Scientist: The target is phosphatidylethanolamine-binding protein: MELTSTAFRHEARIPSKYTCDGTEVSPPLQIAGIPADTAALALIVEDPDAPRGTWDHWVVYDIPVTTSIPEGVESIGTTGVSTGGEQGYESPCPPSGSHRYVFTIYALDSTLGLGPGANKVALLAAMEGHVLASATLLGRYSR

The starting design is an antibody Fv: VH: QVQLVQSGAEVKKPGSSVKVSCKASGGSFNLPKIHWVRQAPGQGLEWIGRIGIRYGIINYNQKFKGRATITADKSTSTAYMELSSLRSEDTAVYYCARPVYSGSRELAYWGQGTLVTVSS VL: QIQLTQSPSSLSASVGDRVTITCSASSSIRDVYWYQQKPGKAPKAWIYYTDNLVSGVPSRFSGSGSGTDYTLTISSLQPEDFATYYCQQALNLPATFGGGTKVEIK

A model of the two together, with the target as the first chain:
């Protein structure tokens, strides 16, 4: 399983378009090598370098199996809640320094049925025992 | 420049409703969330709710228990807050406000305020 | 819902004084935001994410804190600093404000 973006390479800078210095839309994502018995996908975007601990920027689950998540997607799957209380993509906006933004895609053997507004902790607990594969894409951003 | 221009002052009777408008210009209407905050005379600030237009998400302060309705019209770049079943304690200046960015939390842009007076 | 208690509710101070305003949360929160409000005007964003100054805010202002206890400090009070200051938490909805601290000329 592999997660990529046409907008930036793994470990490269995220273009300002996808950040608070641009239009703040979500980047396009491509997913390859999805296990054949996958029933749903889940996506977590996190900043482990935030001053007071990891900041979750995007939490999405019960995503229908797809190889592509388009740029600026308004609705895909069920939207959970970010650390900032946002239901949706919360664009990178580091107050200082260069921060890592870790995009993780999970292939699951079932939908989770959590309903809207679950946080990352609840999503991770619900995924326990259901993960068939996962993949990571790392982007960096500084202001 | 981002500007938030609100509708004019209103005088209302108890039990009626008021709908305050907030027209945004000079920035993206769809990305940052529009917040509603009120301030009773001589009192502090109270958050009513917000609307995020890109994802269609509305959040309310439970204190208003279905009395507040927040909506928006993309074609006119205008947000609305309606408060029903008005009481005298709802007398306040009502502000719309927004952050600079969709991910920001500091309310950097404020409307001029709309005085709503509820009197018997 | 998280309650924010500001202390003091008002204070009198002279130009040049060091002023400290506290904001205490009813349960642990991640960050606070500070606003300055002058009479007849809408609030202005002042400090975000606990300790980051909004652009244009003088360096004599600082913020600090964690958990339930947060402060705004003015190292050397200036005439333009006489205002009411509000703290806010915005990450645990509903967003809530402190009751305000009025800083008055002595």
């Amino acid at each position: 399983m592999e997660l990529t973006s046409t907008a930036f390479r793994h470990e490269a800078r995220i273009p300002s378009k996808y950040t608070c210095d641009g239009t703040e839309v979500s980047p396009p994502l491509q997913i390859a090598g999805i296990p054949a018995d996958t029933a749903a996908l889940a996506l977590i975007v996190e900043d482990p370098d935030a001053p007071r601990g990891t900041w979750d920027h995007w939490v999405v689950y019960d995503i229908p199996v797809t190889t592509s998540i388009p740029e600026g997607v308004e609705s895909i799957g069920t939207t959970g809640v970010s650390t900032g209380g946002e239901q949706g993509y919360e664009s990178p906006c580091p107050p200082s320094g260069s921060h890592r933004y870790v995009f993780t895609i999970y292939a699951l053997d079932s939908t989770l049925g959590l309903g809207p507004g679950a946080n990352k902790v609840a999503l991770l607990a619900a995924m326990e025992g259901h993960v068939l594969a996962s993949a990571t894409l790392l982007g960096r951003y500084s202001r | 420049q981002v500007q938030l221009v609100q509708s004019g002052a209103e005088v209302k009777k108890p039990g009626s409703s008021v709908k305050v408008s907030c027209k945004a210009s000079g920035g993206s209407f769809n990305l940052p969330k529009i917040h509603w905050v009120r301030q009773a005379p001589g009192q502090g600030l109270e958050w009513i709710g917000r609307i995020g237009i890109r994802y269609g998400i509305i959040n309310y302060n439970q204190k208003f228990k279905g009395r507040a309705t927040i909506t928006a019209d993309k074609s006119t770049s205008t947000a609305y807050m309606e408060l029903s079943s008005l009481r005298s304690e709802d007398t306040a200046v009502y502000y719309c406000a927004r952050p600079v960015y969709s991910g920001s939390r500091e309310l950097a842009y404020w409307g001029q305020g709309t005085l709503v007076t509820v009197s018997s | 819902q998280i309650q924010l208690t500001q202390s003091p509710s008002s204070l009198s101070a002279s130009v040049g004084d060091r002023v400290t305003i506290t904001c205490s949360a009813s349960s642990s929160i991640r960050d606070v935001y500070w606003y300055q409000q002058k009479p007849g005007k809408a609030p202005k964003a002042w400090i975000y994410y606990t300790d980051n100054l909004v652009s244009g805010v003088p360096s004599r202002f600082s913020g600090s804190g964690s958990g339930t206890d947060y402060t705004l400090t003015i190292s050397s009070l200036q005439p333009e600093d006489f205002a009411t200051y509000y703290c806010q938490q915005a990450l645990n909805l509903p967003a809530t404000f402190g009751g305000g601290t009025k800083v008055e000329i002595k």

How does it sit on the target?

Colleague: Every structure and effect here is computed, and none is confirmed by experiment. H: and L: mark the binder's heavy and light chains, target residues have no prefix, and numbering runs sequentially along each chain.

The Fv rests mostly on target loops. H:K33, H:R50 and H:R105 form salt bridges with E86, while H:Y101 lies against C20 and C93. In the light chain, L:D31 and L:D51 pair with R52, and L:R30, L:Y49 and L:L91 gather around W55, which sits in a strand.

Scientist: What does H:R54L/L:Y49L do?

Colleague: H:R54, in CDR-H2, hydrogen-bonds to the backbone of E24, and L:Y49, in CDR-L2, rests against W55. The pair is expected to reduce affinity, so the start remains the current lead. The variant cannot be placed reliably. Leucine offers neither a side-chain hydrogen bond nor an aromatic face, and either loss could matter.

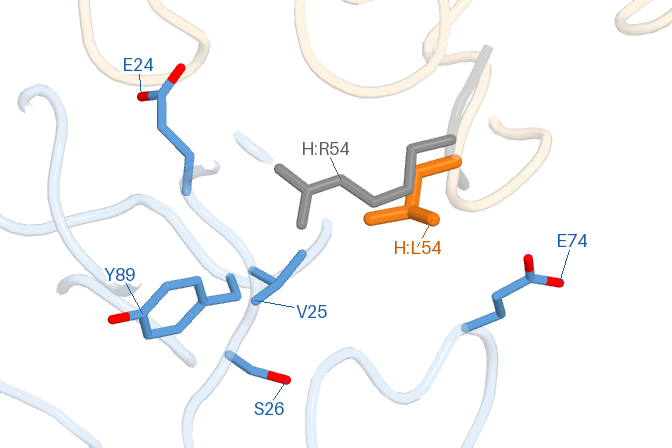
H:R54L is shown near target E24 and E74, with the old side chain gray, the new one orange and target residues blue. Here and below, any dashes link polar atoms that lie close in one sampled model; the description keeps to bonds found in a majority of the models.

Scientist: And H:R50V/L:R30N?

Colleague: H:R50, in CDR-H2, pairs with E86 and bonds to the G85 backbone. L:R30, in CDR-L1, lies along R52, W55 and T83 and bonds to the G53 backbone. Predicted affinity is much lower, and the new contacts are uncertain. Both replacements are shorter and uncharged, so lost reach and charge are plausible causes, though the two changes cannot be separated.

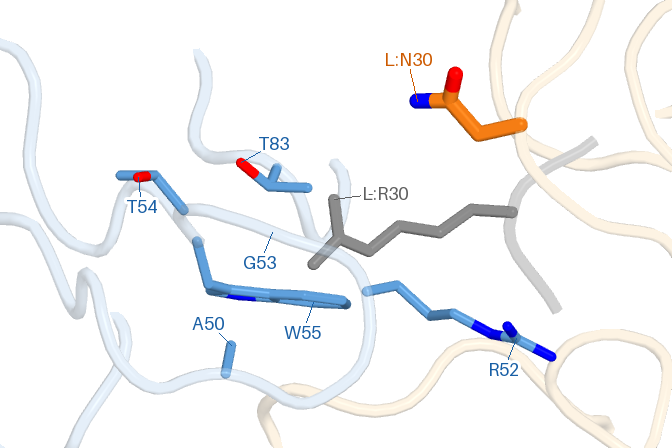
L:R30N is shown with target R52, G53, W55 and T83.

Scientist: What about H:Y55T alone?

Colleague: This CDR-H2 tyrosine leans on E74 and G88. With threonine, the design is predicted to bind worse. No dependable arrangement emerges, but a short, branched side chain probably cannot cover the surface that the ring does.

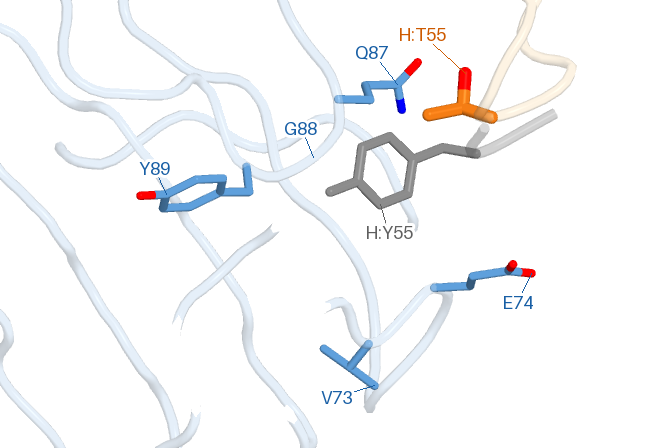
H:Y55T appears beside target E74, Q87 and G88.

Scientist: How does H:S102D/L:D51L fare?

Colleague: H:S102, in CDR-H3, hydrogen-bonds to E24 through both backbone and side chain, and L:D51, in CDR-L2, forms a salt bridge with R52. The modelled interface deteriorates sharply, leaving the geometry unresolved. Aspartate would bring a negative charge up to E24, while leucine would deprive R52 of a charged partner. Either or both may be responsible.

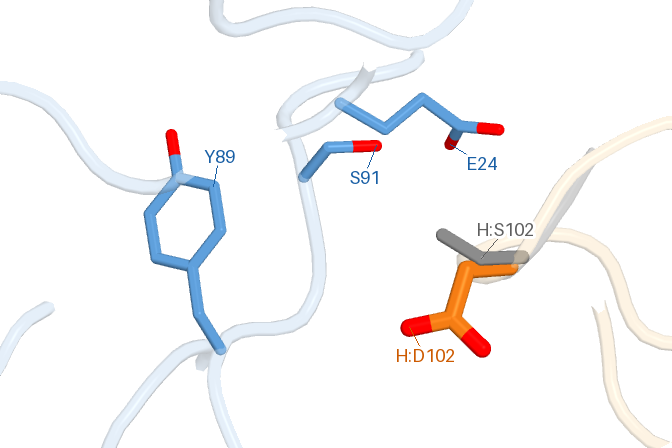
H:S102D is laid onto the earlier design's pose, near target E24, Y89 and S91.

Scientist: What happens with L:D31Y?

Colleague: L:D31, in CDR-L1, sits against R52 and pairs with its charge. The change is computed to be strongly unfavorable. There are no trustworthy new contacts to inspect, so the likely explanation comes from chemistry: tyrosine gives up the salt bridge and may be too bulky here.

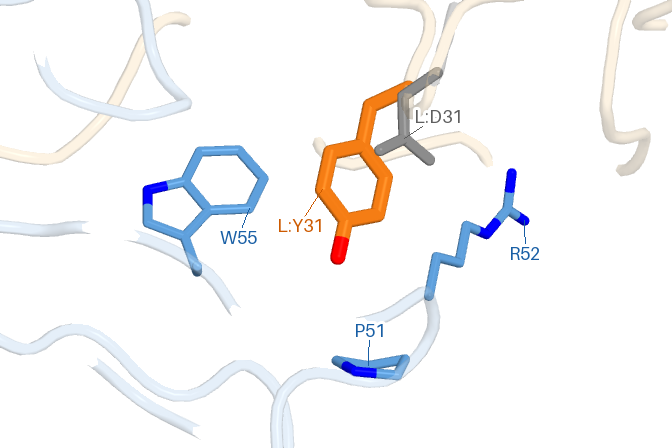
L:D31Y is drawn with target P51, R52 and W55.

Scientist: And the trial with H:R105E/L:D31S?

Colleague: H:R105, in CDR-H3, bridges to E86 and E90, touches G84 and bonds to its backbone. L:D31 again starts out paired with R52. Predicted affinity is lower, so the start is still the current lead. The variant's placement is unclear. Glutamate would face two acidic target residues and serine cannot form a salt bridge, so both changes plausibly weaken the match of charges.

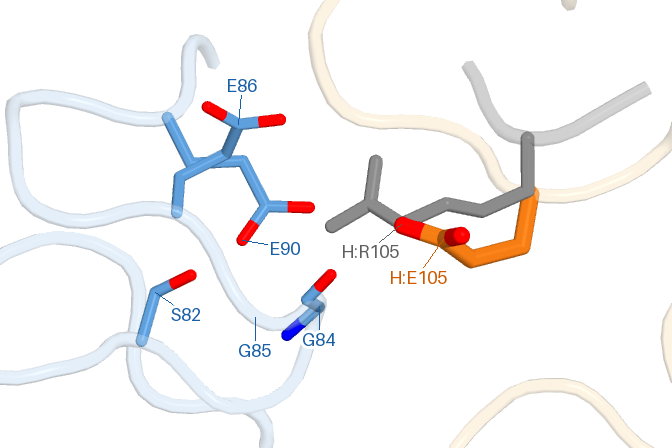
H:R105E is shown near target G84, E86 and E90.

Scientist: What does L:N52Y do?

Colleague: L:N52, in CDR-L2, only grazes P95. The change is expected to enhance affinity, and this variant becomes the current lead. The tyrosine lies against P51 and P95 and hydrogen-bonds to S96, and nearby L:Y49 also gains contact with P95. Proline rings sit well against aromatic faces, so the benefit probably comes from covering them while adding a polar contact.

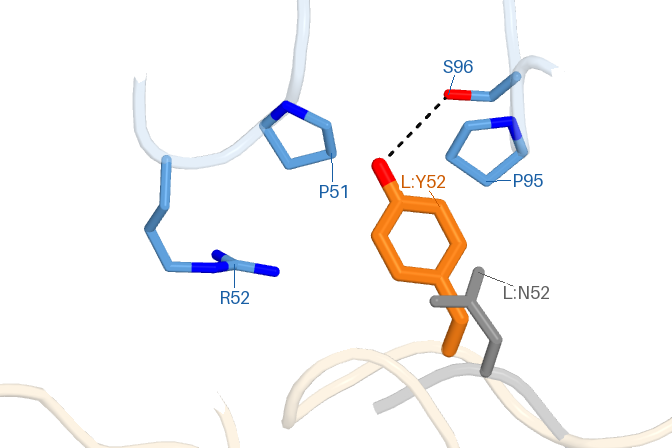
L:N52Y appears with target P51, P95 and S96.

Scientist: How about L:L91R on that design?

Colleague: L:L91, in CDR-L3, nestles against W55 and G84. The arginine variant is predicted to bind far worse and is set aside. Its position on the target is uncertain, but a long, charged side chain is probably hard to accommodate where leucine makes a compact, nonpolar contact.

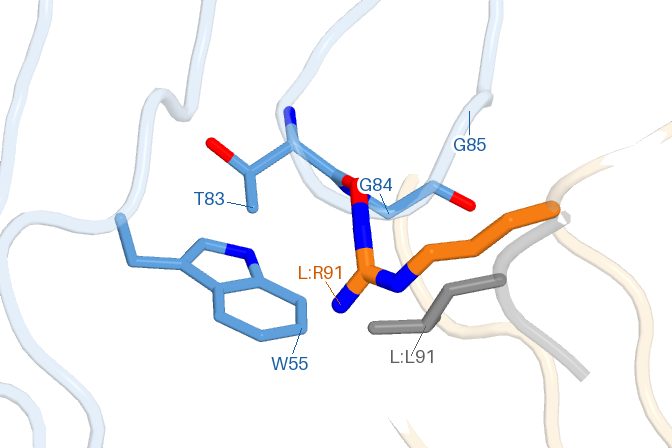
L:L91R is drawn beside target W55, T83 and G84.

Scientist: What comes of H:L31F/L:D31P?

Colleague: H:L31, in CDR-H1, has no consistent contact with the target, whereas L:D31 holds its salt bridge to R52. Together the changes are expected to reduce affinity greatly, and no reliable complex emerges. Proline removes the charge and may distort the loop. That would fit the other trials replacing L:D31, although the phenylalanine could also contribute.

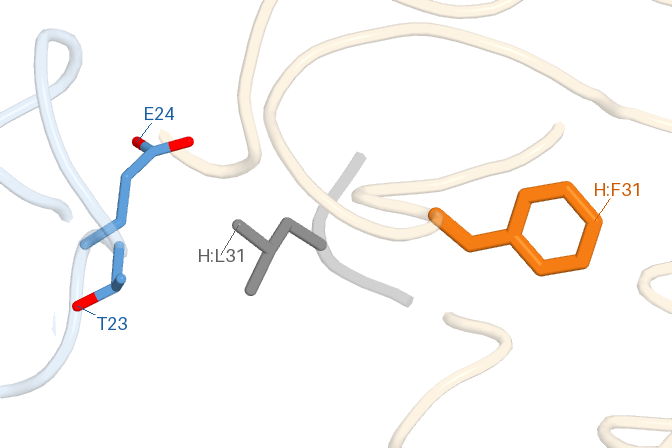
H:L31F is laid onto the earlier design's pose, near target T23 and E24.

Scientist: And H:S102L/L:Y48V?

Colleague: H:S102 hydrogen-bonds to E24, and the framework residue L:Y48 brushes P95. This combination is computed to be highly unfavorable, with the new contacts left undefined. Leucine may crowd E24, and valine may alter the support beneath CDR-L2. The trial cannot tell these effects apart.

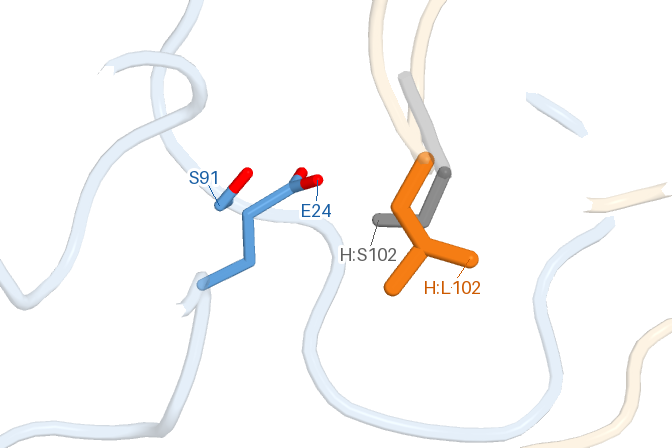
H:S102L is shown with target E24 and S91.

Scientist: What about H:R105Y/L:D51W?

Colleague: In the current lead, H:R105 contacts G84 and pairs with E86 and E90, while L:D51 pairs with R52. Predicted affinity is essentially unchanged, and neither change is kept.

H:Y105 lies against W55, G84 and E90 and hydrogen-bonds to E90, and L:W51 covers P51 and R52. A backbone hydrogen bond to R52 is lost at L:Y49 and gained at L:G65. The new ring contacts may compensate for the missing salt bridges, or one change may help while the other hurts.

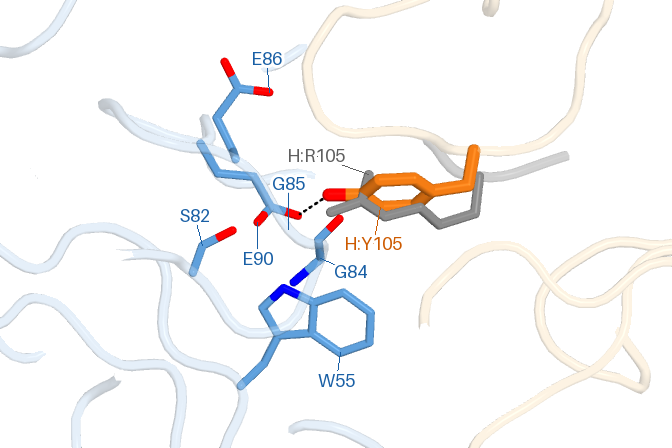
H:R105Y appears among target W55, G84, E86 and E90.

Scientist: How does H:I57L fare?

Colleague: H:I57, in CDR-H2, rests on Q87. The change is computed to be about neutral, so the current lead keeps isoleucine. Leucine only skims G85 and Q87, which suggests that the exact shape of this contact matters little.

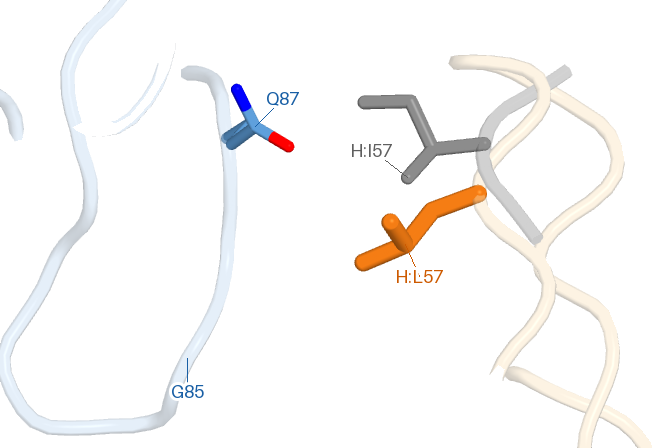
H:I57L is drawn with target G85 and Q87.

Scientist: What happens with H:K33S/H:V100Q?

Colleague: H:K33, in CDR-H1, lies against E86 and forms a salt bridge with it. H:V100, in CDR-H3, makes no lasting target contact. The modelled interface improves, and both changes join L:N52Y in the current lead.

Neither new residue touches the target consistently, although H:S102 gains a hydrogen bond to S91. The contacts do not really explain the result. H:R50 and H:R105 may already satisfy E86, or CDR-H3 may settle differently, and neither change can take the credit alone.

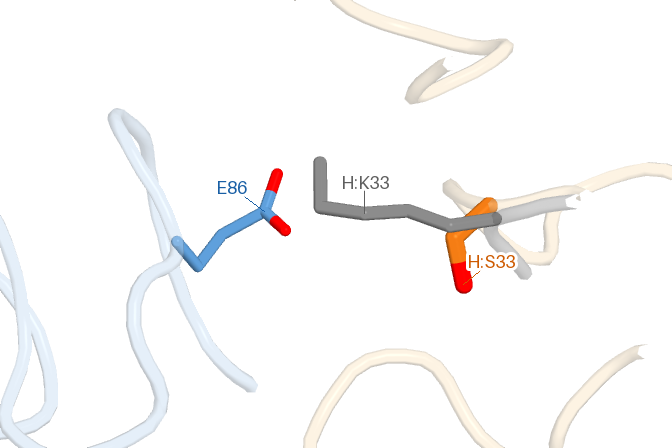
H:K33S is shown beside target E86.

Scientist: And H:I57L/H:S102G?

Colleague: H:I57 still rests on Q87, and H:S102 now bonds to both E24 and S91. This variant is predicted to bind better and becomes the current lead, with both changes.

H:L57 sits against Q87, H:G102 keeps the backbone hydrogen bond to E24, and H:R105 gains close contact with E86. Since H:I57L alone is neutral in the preceding lead, the glycine or the combination probably matters. Removing the side chain may let the loop fit more closely, consistent with the losses in the pairs containing the larger aspartate or leucine here.

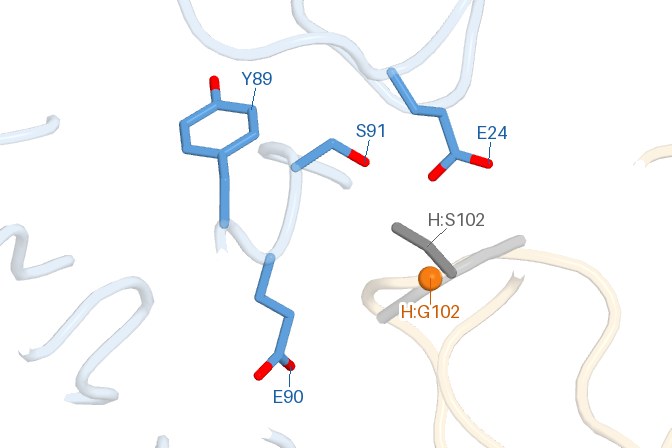
H:S102G appears with target E24, E90 and S91.

Scientist: What does L:Y52Q do?

Colleague: L:Y52 covers P51 and P95 and bonds to S96. With glutamine, predicted affinity is far lower, so the tyrosine stays. Glutamine retains only the contact with P95. Like the original asparagine, it is an amide without an aromatic face, which supports the idea that the ring is useful for spanning both prolines.

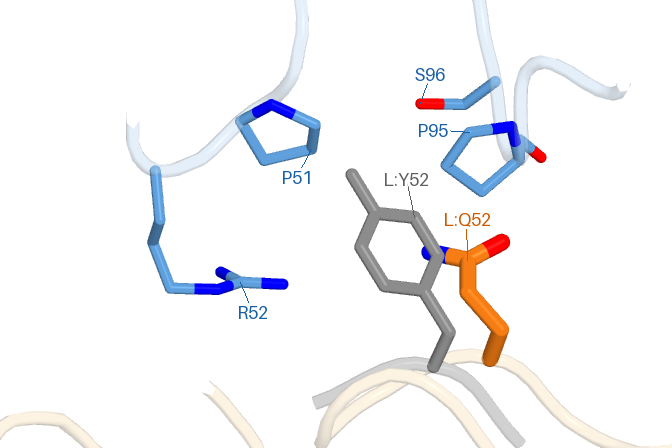
L:Y52Q is drawn near target P51, P95 and S96.

Scientist: Which design ranks highest overall?

Colleague: The one carrying H:K33S/H:I57L/H:V100Q/H:S102G/L:N52Y. It is predicted to bind far better than the start, and its interface is modelled with confidence. In this complex, H:S33 also hydrogen-bonds to E86.

Its sequence is: VH: QVQLVQSGAEVKKPGSSVKVSCKASGGSFNLPSIHWVRQAPGQGLEWIGRIGIRYGLINYNQKFKGRATITADKSTSTAYMELSSLRSEDTAVYYCARPQYGGSRELAYWGQGTLVTVSS VL: QIQLTQSPSSLSASVGDRVTITCSASSSIRDVYWYQQKPGKAPKAWIYYTDYLVSGVPSRFSGSGSGTDYTLTISSLQPEDFATYYCQQALNLPATFGGGTKVEIK

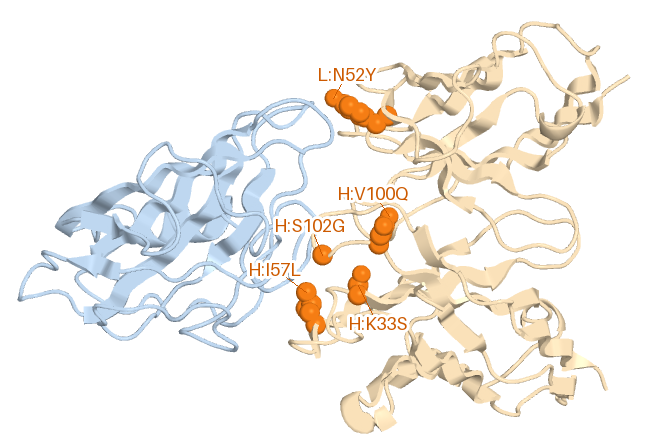
The whole final complex is shown with the target pale blue, the binder pale orange and the side chains that differ from the start as orange spheres.

Scientist: So what does this target want from a binder?

Colleague: The predictions favor tyrosine at L:52 across P51 and P95, tyrosine at H:55 beside E74 and G88, a nonpolar leucine at L:91 against W55, and aspartate at L:31 facing R52. Single changes support each of these.

With less certainty, because the evidence comes from pairs, they favor arginines at H:50 and H:105 near the acidic E86 and E90, L:R30 and L:Y49 around W55, and a very small residue at H:102 whose backbone can reach E24. Serine at H:33 with glutamine at H:100 is preferred to the starting pair, and aromatic residues at H:105 and L:51 are tolerated together, so not every salt bridge is essential. H:Y101 covers C20 and C93, but no trial tests it.

The predictions argue against placing acidic side chains near E24, E86 or E90, adding bulk at H:102, putting arginine at L:91, removing the charge at L:31, or trading the contacting tyrosines for smaller, nonaromatic residues.